The target is a bacterial toxin of the RelE/ParE family, from a type II toxin-antitoxin system.

Target sequence: MSGRYRIFETSQFLEKLEHQGFKGRKEKIKLKLAEYVYPQLKEEPHYGLNIKKLHGKYNEVWRYRIGDWRFFYSIDEKEKILSMLTVKERGESY

Starting nanobody, numbered sequentially: EVQLLESGGGLVQPGGSLRLSCAASGFTFRVHEMSWVRQAPGKGPEWVSGILGNGSFTYYADSVKGRFTISRDNSKNTLYLQMNSLRAEDTAVYYCARVQGGVDYGRKDYRGQGTLVTVSS

Here is the predicted structure of the unmutated complex.
Amino acid sequence: MSGRYRIFETSQFLEKLEHQGFKGRKEKIKLKLAEYVYPQLKEEPHYGLNIKKLHGKYNEVWRYRIGDWRFFYSIDEKEKILSMLTVKERGESY
Amino acid sequence: EVQLLESGGGLVQPGGSLRLSCAASGFTFRVHEMSWVRQAPGKGPEWVSGILGNGSFTYYADSVKGRFTISRDNSKNTLYLQMNSLRAEDTAVYYCARVQGGVDYGRKDYRGQGTLVTVSS
């Protein structure tokens, strides 16, 4: 079932998954994205217990948290596109 | 078919500037994130910069932050990279790249043939 939003993974997001401490956990992160994150975001990316809109210099950036992971994305409402910007671990600075 | 054609490379002295262009065709340019990737002689590819389809976000590798500016003109299907304060380590072939489509579509990266930038005294 297709959702209301299309999700694009940016080059920055993909680069983050391939380097640093994420490479060894890439498959686990992809599973979380496919089973939990993307199904929810495709239908409703603005509201949820694990969703927060950021402010200040990160205005128009949204955060989805699950387990140790924080996923950051932006929304193009006109085209109905979500862009996955980056991923961080819990406790890592924004 | 997707086509990406870079131009604007050349020889420049350290501290100089160049503006790279990339003409895009064969896809709906305005909805795709675009990026620049470079490859220096004897080295692997290095991601340089990216910009969202609508231009709302730009991002840069730390090595170029503050010196390079990515931009796009969706009415001309053209991607740009303004490179200022060039250094010898910026010498590379620069490629225009389209990030894969949505996660529900097949994944395929596209890039052009590249344009050579040489920074030398």
């Amino acid at each position: 079932m297709s959702g209301r939003y299309r999700i694009f993974e940016t080059s920055q997001f993909l680069e983050k998954l391939e380097h640093q401490g994420f490479k060894g956990r890439k498959e686990k992160i992809k599973l979380k994205l496919a089973e939990y994150v993307y199904p929810q975001l495709k239908e409703e990316p603005h509201y949820g217990l694990n969703i927060k809109k950021l402010h200040g210099k990160y205005n128009e950036v949204w955060r989805y948290r699950i387990g140790d992971w924080r996923f950051f994305y932006s929304i193009d409402e006109k085209e109905k596109i979500l862009s996955m910007l980056t991923v961080k671990e819990r406790g890592e600075s924004y | 078919e997707v086509q990406l054609l870079e131009s604007g490379g050349g020889l420049v002295q350290p501290g100089g500037s160049l503006r790279l262009s990339c003409a895009a065709s064969g896809f709906t340019f305005r909805v795709h994130e675009m990026s620049w990737v470079r490859q220096a002689p004897g080295k692997g590819p290095e991601w340089v910069s990216g910009i969202l389809g609508n231009g709302s976000f730009t991002y840069y590798a730390d090595s170029v932050k503050g010196r390079f500016t990515i931009s796009r003109d969706n009415s001309k299907n053209t991607l740009y990279l303004q490179m200022n304060s060039l250094r010898a380590e910026d010498t590379a072939v620069y490629y225009c790249a389209r990030v894969q489509g949505g996660v529900d579509y097949g994944r395929k990266d596209y890039r052009g043939q590249g344009t050579l930038v040489t920074v030398s005294s």

Every effect reported here rests on a computed assessment of a predicted interface, so neither structures nor outcomes are measured.

## Step 1: G102W

Q: The binder's Gly102, in CDR3, only grazes target Ile7 and Phe8. What does G102W do?

A: It gives a better predicted binder and is carried forward. Trp102 lies against target Arg6, Phe8 and Ile81, and binder Gly101 gains a backbone hydrogen bond with target Glu9. The ring probably covers surface that glycine leaves bare.

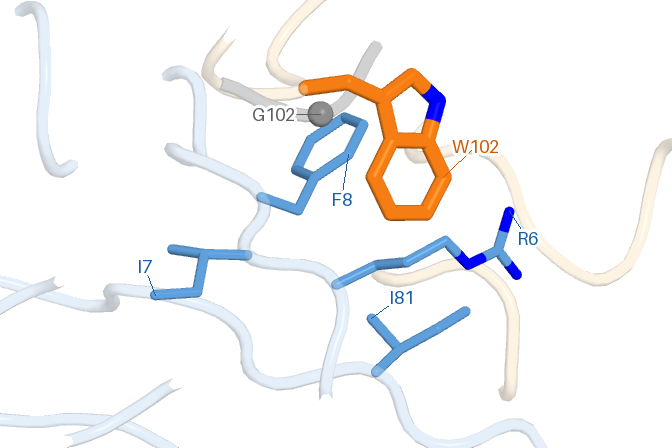
G102W, with the old residue gray, the new orange, and target Arg6, Ile7, Phe8 and Ile81 blue. Dashes in these pictures mark polar contacts in a single prediction; the discussion ignores those that don't recur across predictions.

## Step 2: E33N/R107S

Q: Binder Glu33 touches target Phe8 and Thr10 and hydrogen-bonds to the side chain and backbone of Ser11. Binder Arg107 brushes target Leu14. How does E33N/R107S fare?

A: It ranks far lower, with no reliably predicted pose. Shorter, neutral asparagine may fail to hold target Ser11, though either replacement could be responsible.

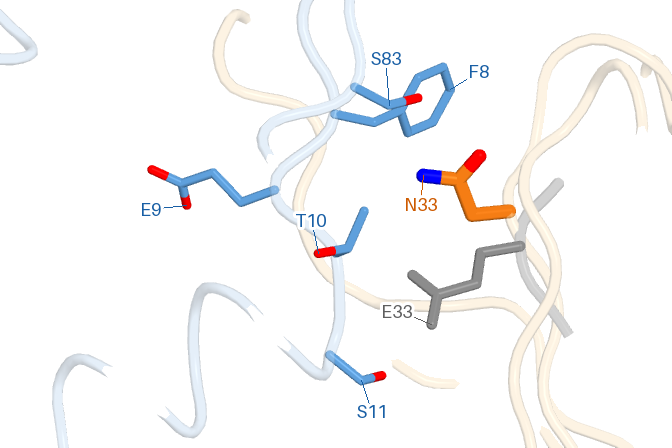
E33N beside target Phe8, Thr10 and Ser11.

## Step 3: E33L/G101R

Q: E33L/G101R changes the same glutamate along with binder Gly101, whose backbone pairs with target Glu9. What follows?

A: The calculation strongly disfavors the pair and cannot place the binder with confidence. Leucine's side chain cannot hydrogen-bond, and arginine may crowd the paired backbones.

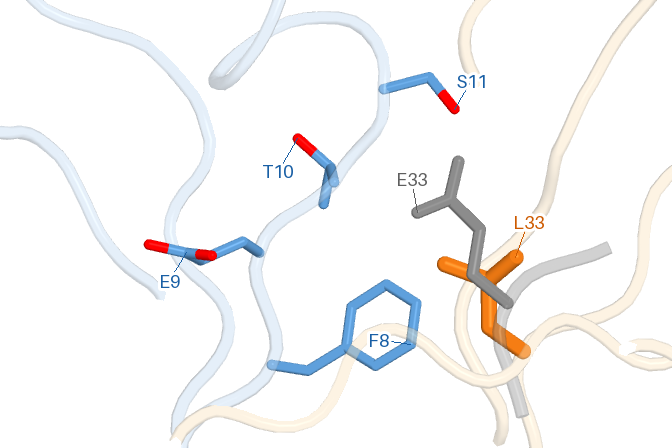
E33L near target Phe8, Glu9, Thr10 and Ser11.

## Step 4: F57T/V99D

Q: Binder Phe57 rests on target Val61, Ser74 and Leu85, and binder Val99 on target Phe8. What about F57T/V99D?

A: This is a much poorer predicted binder, and its position is uncertain. Both replacements put polar groups where nonpolar ones meet the target, which plausibly costs hydrophobic contact.

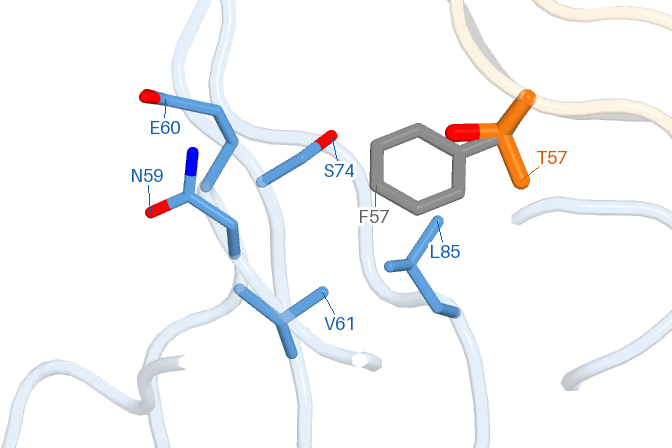
F57T, overlaid on the earlier design's pose, with target Val61, Ser74 and Leu85.

## Step 5: L52Y

Q: In CDR2, binder Leu52 sits against target Ser83. How does L52Y compare?

A: It ranks far worse, and no dependable pose emerges. The site may lack room for tyrosine's long, rigid side chain.

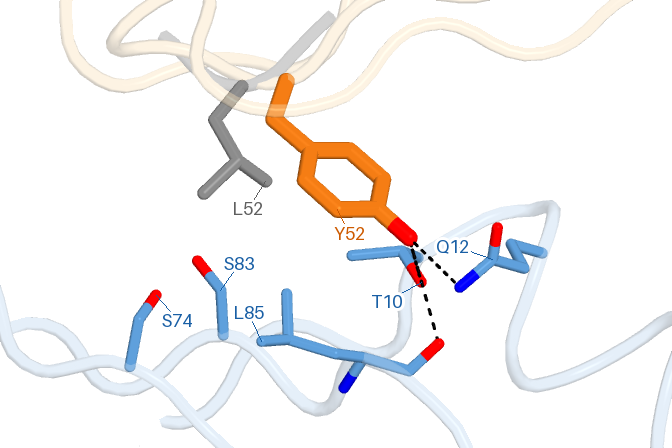
L52Y among target Thr10, Ser74, Ser83 and Leu85.

## Step 6: R107F

Q: Binder Arg107 makes only glancing contact with target Leu14. Does R107F matter?

A: The ranking hardly moves, so arginine stays. Phe107 finds no lasting partner, suggesting that this position contributes little.

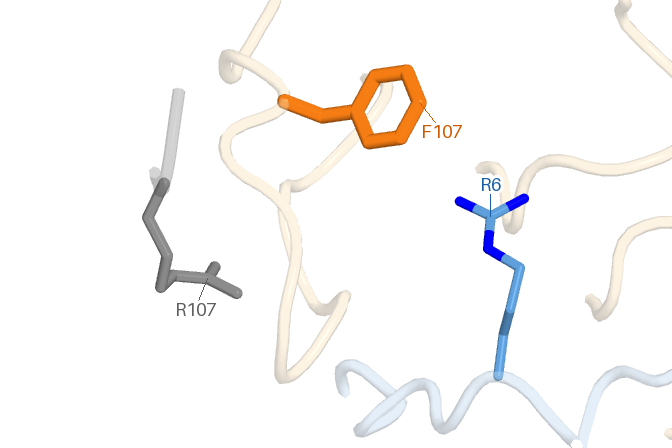
R107F with target Arg6, the old binder overlaid on the new pose.

## Step 7: R30Y

Q: In CDR1, binder Arg30 forms a salt bridge with target Glu79. What comes of R30Y?

A: The variant ranks about the same and is set aside. Tyr30 leans against target Glu79, so packing may compensate for the lost charge pair.

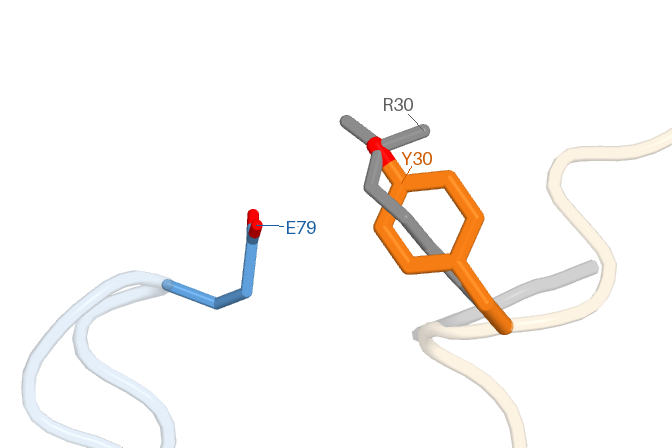
R30Y next to target Glu79.

## Step 8: Y105E

Q: Binder Tyr105, in CDR3, has no consistent target contact in the best design so far. What is the effect of Y105E?

A: It is favored by the calculation and joins G102W. Glu105 forms a salt bridge with target Arg6, and this pairing of opposite charges likely explains the gain.

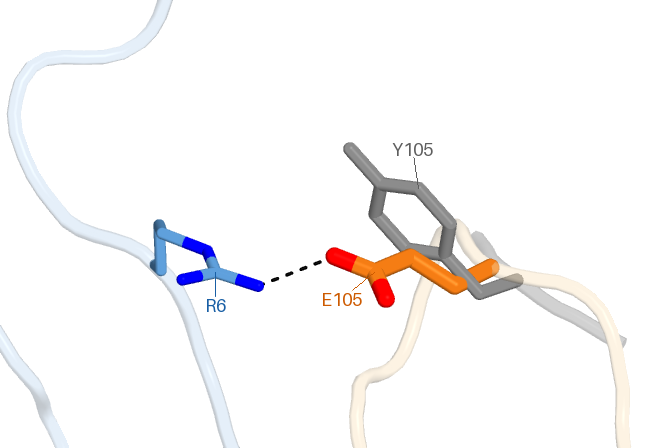
Y105E with target Arg6.

## Step 9: E33V/V103F

Q: Binder Glu33 hydrogen-bonds to target Ser11. Binder Val103 pairs backbones with target Ile7 and also touches Glu9 and Tyr38. Where does E33V/V103F rank?

A: Far lower. Phe103 keeps the backbone bond and reaches target Ala34, but Val33 contacts only target Phe8. Binder Trp47 and Asn54 also lose their hydrogen bonds to target Ser11 and Asp76, respectively. These polar losses may be the cause, though the replacements are not separated.

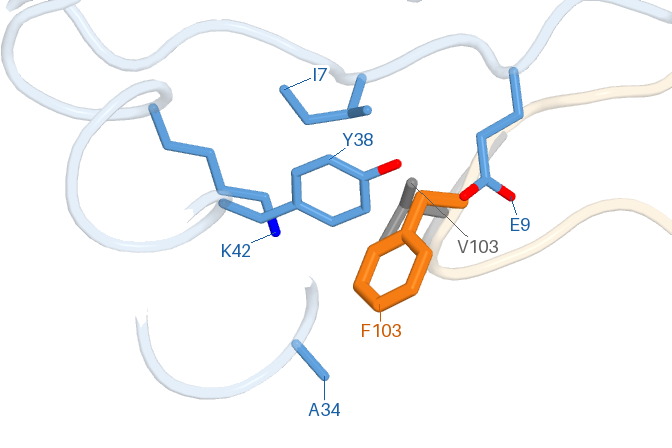
V103F among target Ile7, Glu9, Ala34 and Tyr38.

## Step 10: N54S

Q: Binder Asn54 hydrogen-bonds to target Asp76. What happens with N54S?

A: The calculation has no real preference, and asparagine remains. The shorter Ser54 scarcely reaches target Asp76, so that bond appears dispensable.

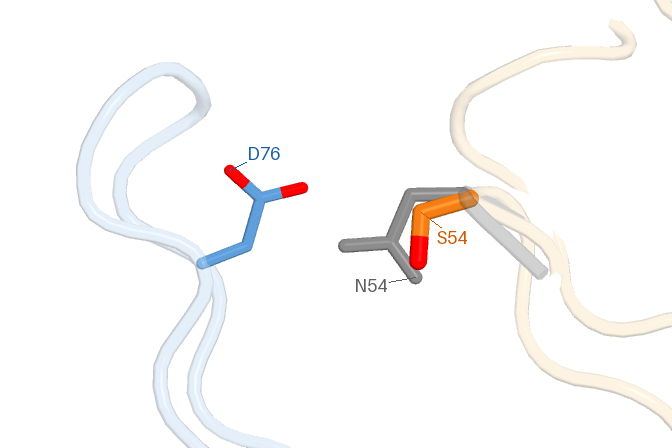
N54S beside target Asp76.

## Step 11: S56Q/F57N

Q: Binder Ser56 has no regular partner, while its neighbor Phe57 covers target Val61, Ser74 and Leu85. How does S56Q/F57N do?

A: The result is a poorer predicted binder. Gln56 skims target Asn59 and Glu60, and Asn57 merely brushes target Leu85. Such light contacts probably cannot replace an aromatic ring on a largely nonpolar patch.

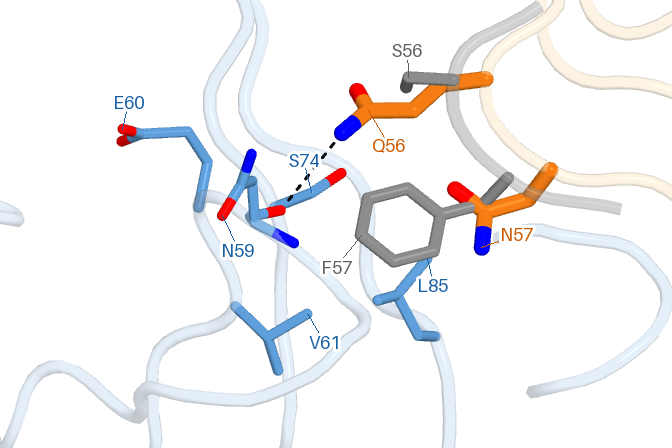
S56Q/F57N with target Asn59, Glu60, Val61, Ser74 and Leu85.

## Step 12: S56N/V103G

Q: S56N/V103G alters the same serine and binder Val103, which lies against target Ile7, Glu9 and Tyr38. What is the result?

A: The variant ranks worse. Asn56 stays unengaged, Gly103 loses the packing and backbone bond, and binder Trp47 loses contact with target Ser11 and Gln12. Glycine may loosen CDR3, despite a new salt bridge between binder Arg107 and target Glu9.

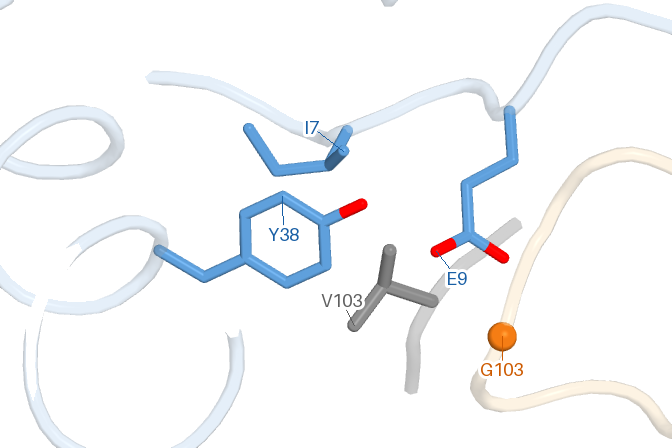
V103G near target Ile7, Glu9 and Tyr38.

## Step 13: F57L/Y59G

Q: Binder Phe57 covers the patch around target Val61, and binder Tyr59 meets target Thr10 and Gln12. What does F57L/Y59G bring?

A: It is heavily disfavored by the calculation. Leu57 retains only target Leu85, and Gly59 hardly reaches target Gln12. Removing both rings likely strips away much of CDR2's packing.

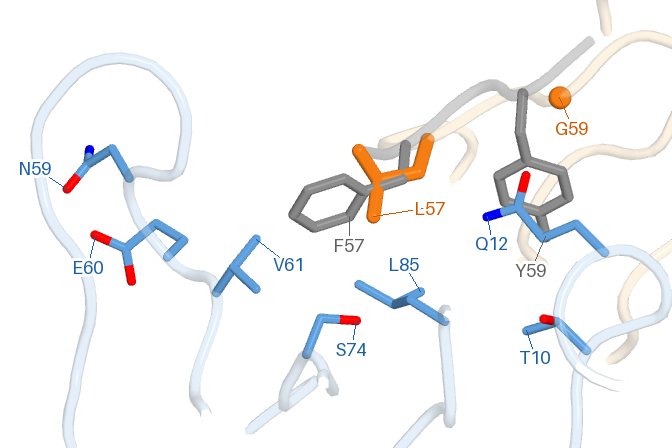
F57L/Y59G with target Thr10, Gln12, Val61 and Leu85.

## Step 14: E33D/E105L

Q: Binder Glu33 bonds to target Ser11, and binder Glu105 pairs with target Arg6. How does E33D/E105L rank?

A: Much lower. Asp33 keeps the hydrogen bonds but no longer packs against target Thr10 and Ser11. Leu105 loses the salt bridge, and binder Asp104 switches from target Lys42 to Arg6. Reduced reach, lost charge or both could explain the drop.

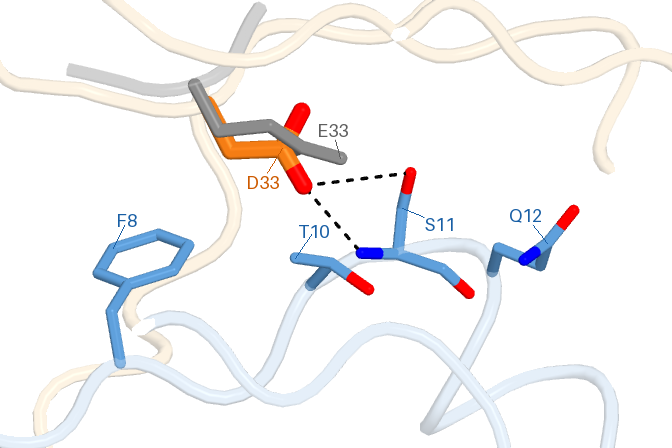
E33D beside target Phe8, Thr10, Ser11 and Gln12.

## Step 15: E33Q/W102Y

Q: E33Q/W102Y changes the glutamate facing target Ser11 and the tryptophan on target Arg6, Phe8 and Ile81. How do these related side chains fare?

A: Together they make a far poorer predicted binder. Tyr102 keeps the same partners, whereas binder Gln33 and Trp47 make no hydrogen bonds to target Ser11. This points to the missing carboxylate without proving it.

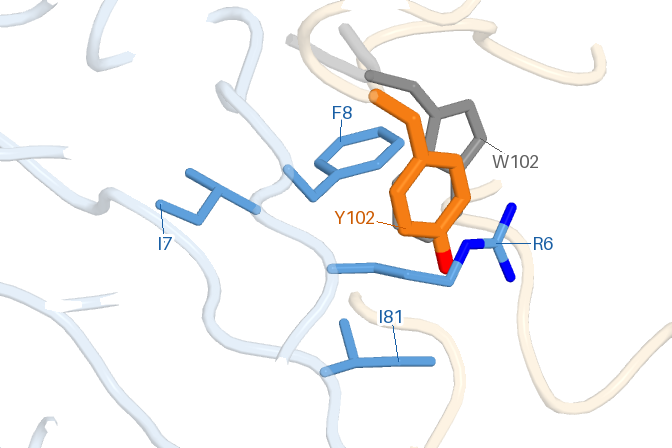
W102Y with target Arg6, Ile7, Phe8 and Ile81.

## Step 16: R30Y/Q100G

Q: Binder Arg30 pairs with target Glu79, and binder Gln100 has no stable target contact. What does R30Y/Q100G do?

A: It ranks higher and becomes the best design so far. Tyr30 rests on target Glu79, and Gly100 lightly touches target Phe8 through Ser11, plus Leu14. Binder Asp104 trades target Lys42 for Arg6, and binder Arg107 settles against target Leu14. Since R30Y alone is neutral in step 7, glycine is the likelier contributor, perhaps by letting CDR3 sit closer.

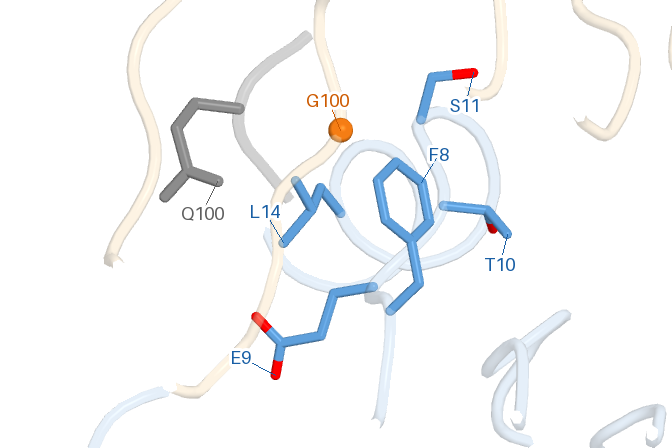
Q100G with target Phe8 through Ser11 and Leu14, the old binder overlaid on the new pose.

## Step 17: G100T/E105W

Q: Binder Gly100 skims the stretch around target Thr10, and binder Glu105 bridges to target Arg6. What about G100T/E105W?

A: The pair ranks much worse. Neither new residue holds a target contact, and binder Asp104 leaves target Arg6 for Lys42. Added bulk at binder position 100 and the loss of both salt bridges to target Arg6 are plausible causes.

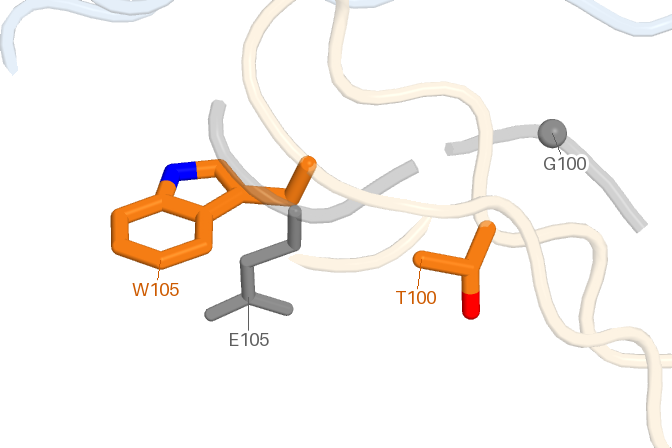
G100T/E105W, the old binder overlaid on the new pose, with no target residue near enough to draw.

## Step 18: N54H

Q: Binder Asn54 still hydrogen-bonds to target Asp76. How does N54H compare?

A: It is disfavored by the calculation. His54 keeps that bond, so the contacts do not explain the result.

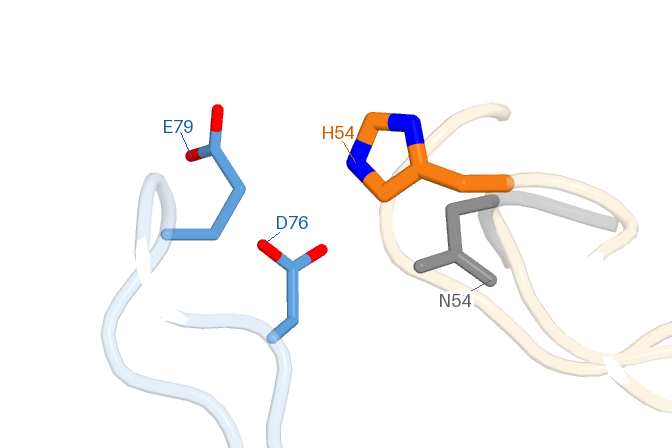
N54H near target Asp76 and Glu79.

## Step 19: W102F

Q: Binder Trp102 now contacts target Arg6, Ile7, Phe8 and Ile81. What follows from W102F?

A: The two designs rank about level, and tryptophan is kept. Phe102 retains those partners except target Ile7, suggesting that a smaller ring supplies most of the useful packing.

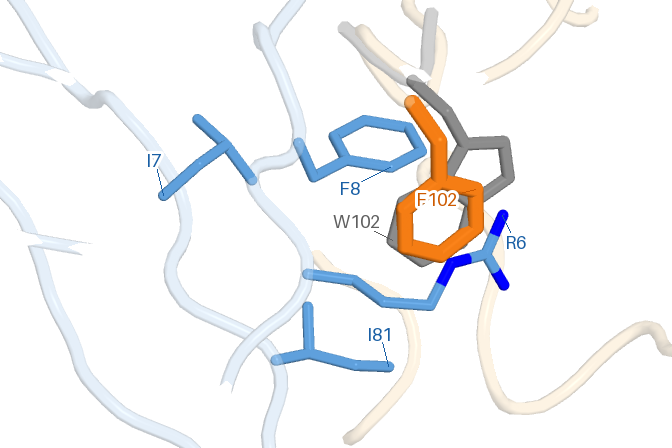
W102F among target Arg6, Ile7, Phe8 and Ile81.

## What the target wants

The best design overall carries R30Y/Q100G/G102W/Y105E. It is a far better predicted binder than the start, with a confidently modelled interface.

Final sequence: EVQLLESGGGLVQPGGSLRLSCAASGFTFYVHEMSWVRQAPGKGPEWVSGILGNGSFTYYADSVKGRFTISRDNSKNTLYLQMNSLRAEDTAVYYCARVGGWVDEGRKDYRGQGTLVTVSS

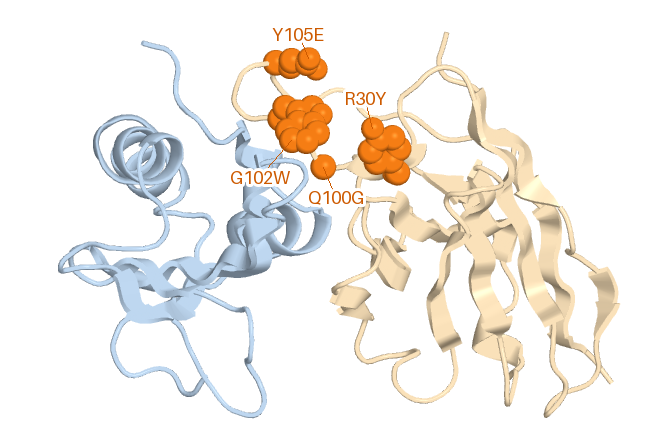
The final complex, with the target pale blue, the binder pale orange and the changed side chains as orange spheres.

The predictions favor a CDR3 that runs along the target's first strand, with binder Gly101 and Val103 making backbone hydrogen bonds to target Glu9 and Ile7. In that loop they prefer glycine at 100, tryptophan or phenylalanine at 102 over target Phe8 and Ile81, and glutamate at 105 facing target Arg6.

Elsewhere, they favor binder Glu33 bonding to target Ser11, binder Phe57 on target Val61 and Leu85, and binder Tyr59 against target Gln12. Every variant that changes these binder residues, or Val99, Gly101 or Val103, ranks lower, though always with two replacements at once.

Binder positions 30 and 107 tolerate the aromatic residues tried, and 54 accepts serine. The calculations argue against tyrosine in place of binder Leu52, histidine at 54, smaller side chains at 57, and shortening or neutralizing the glutamate at 33.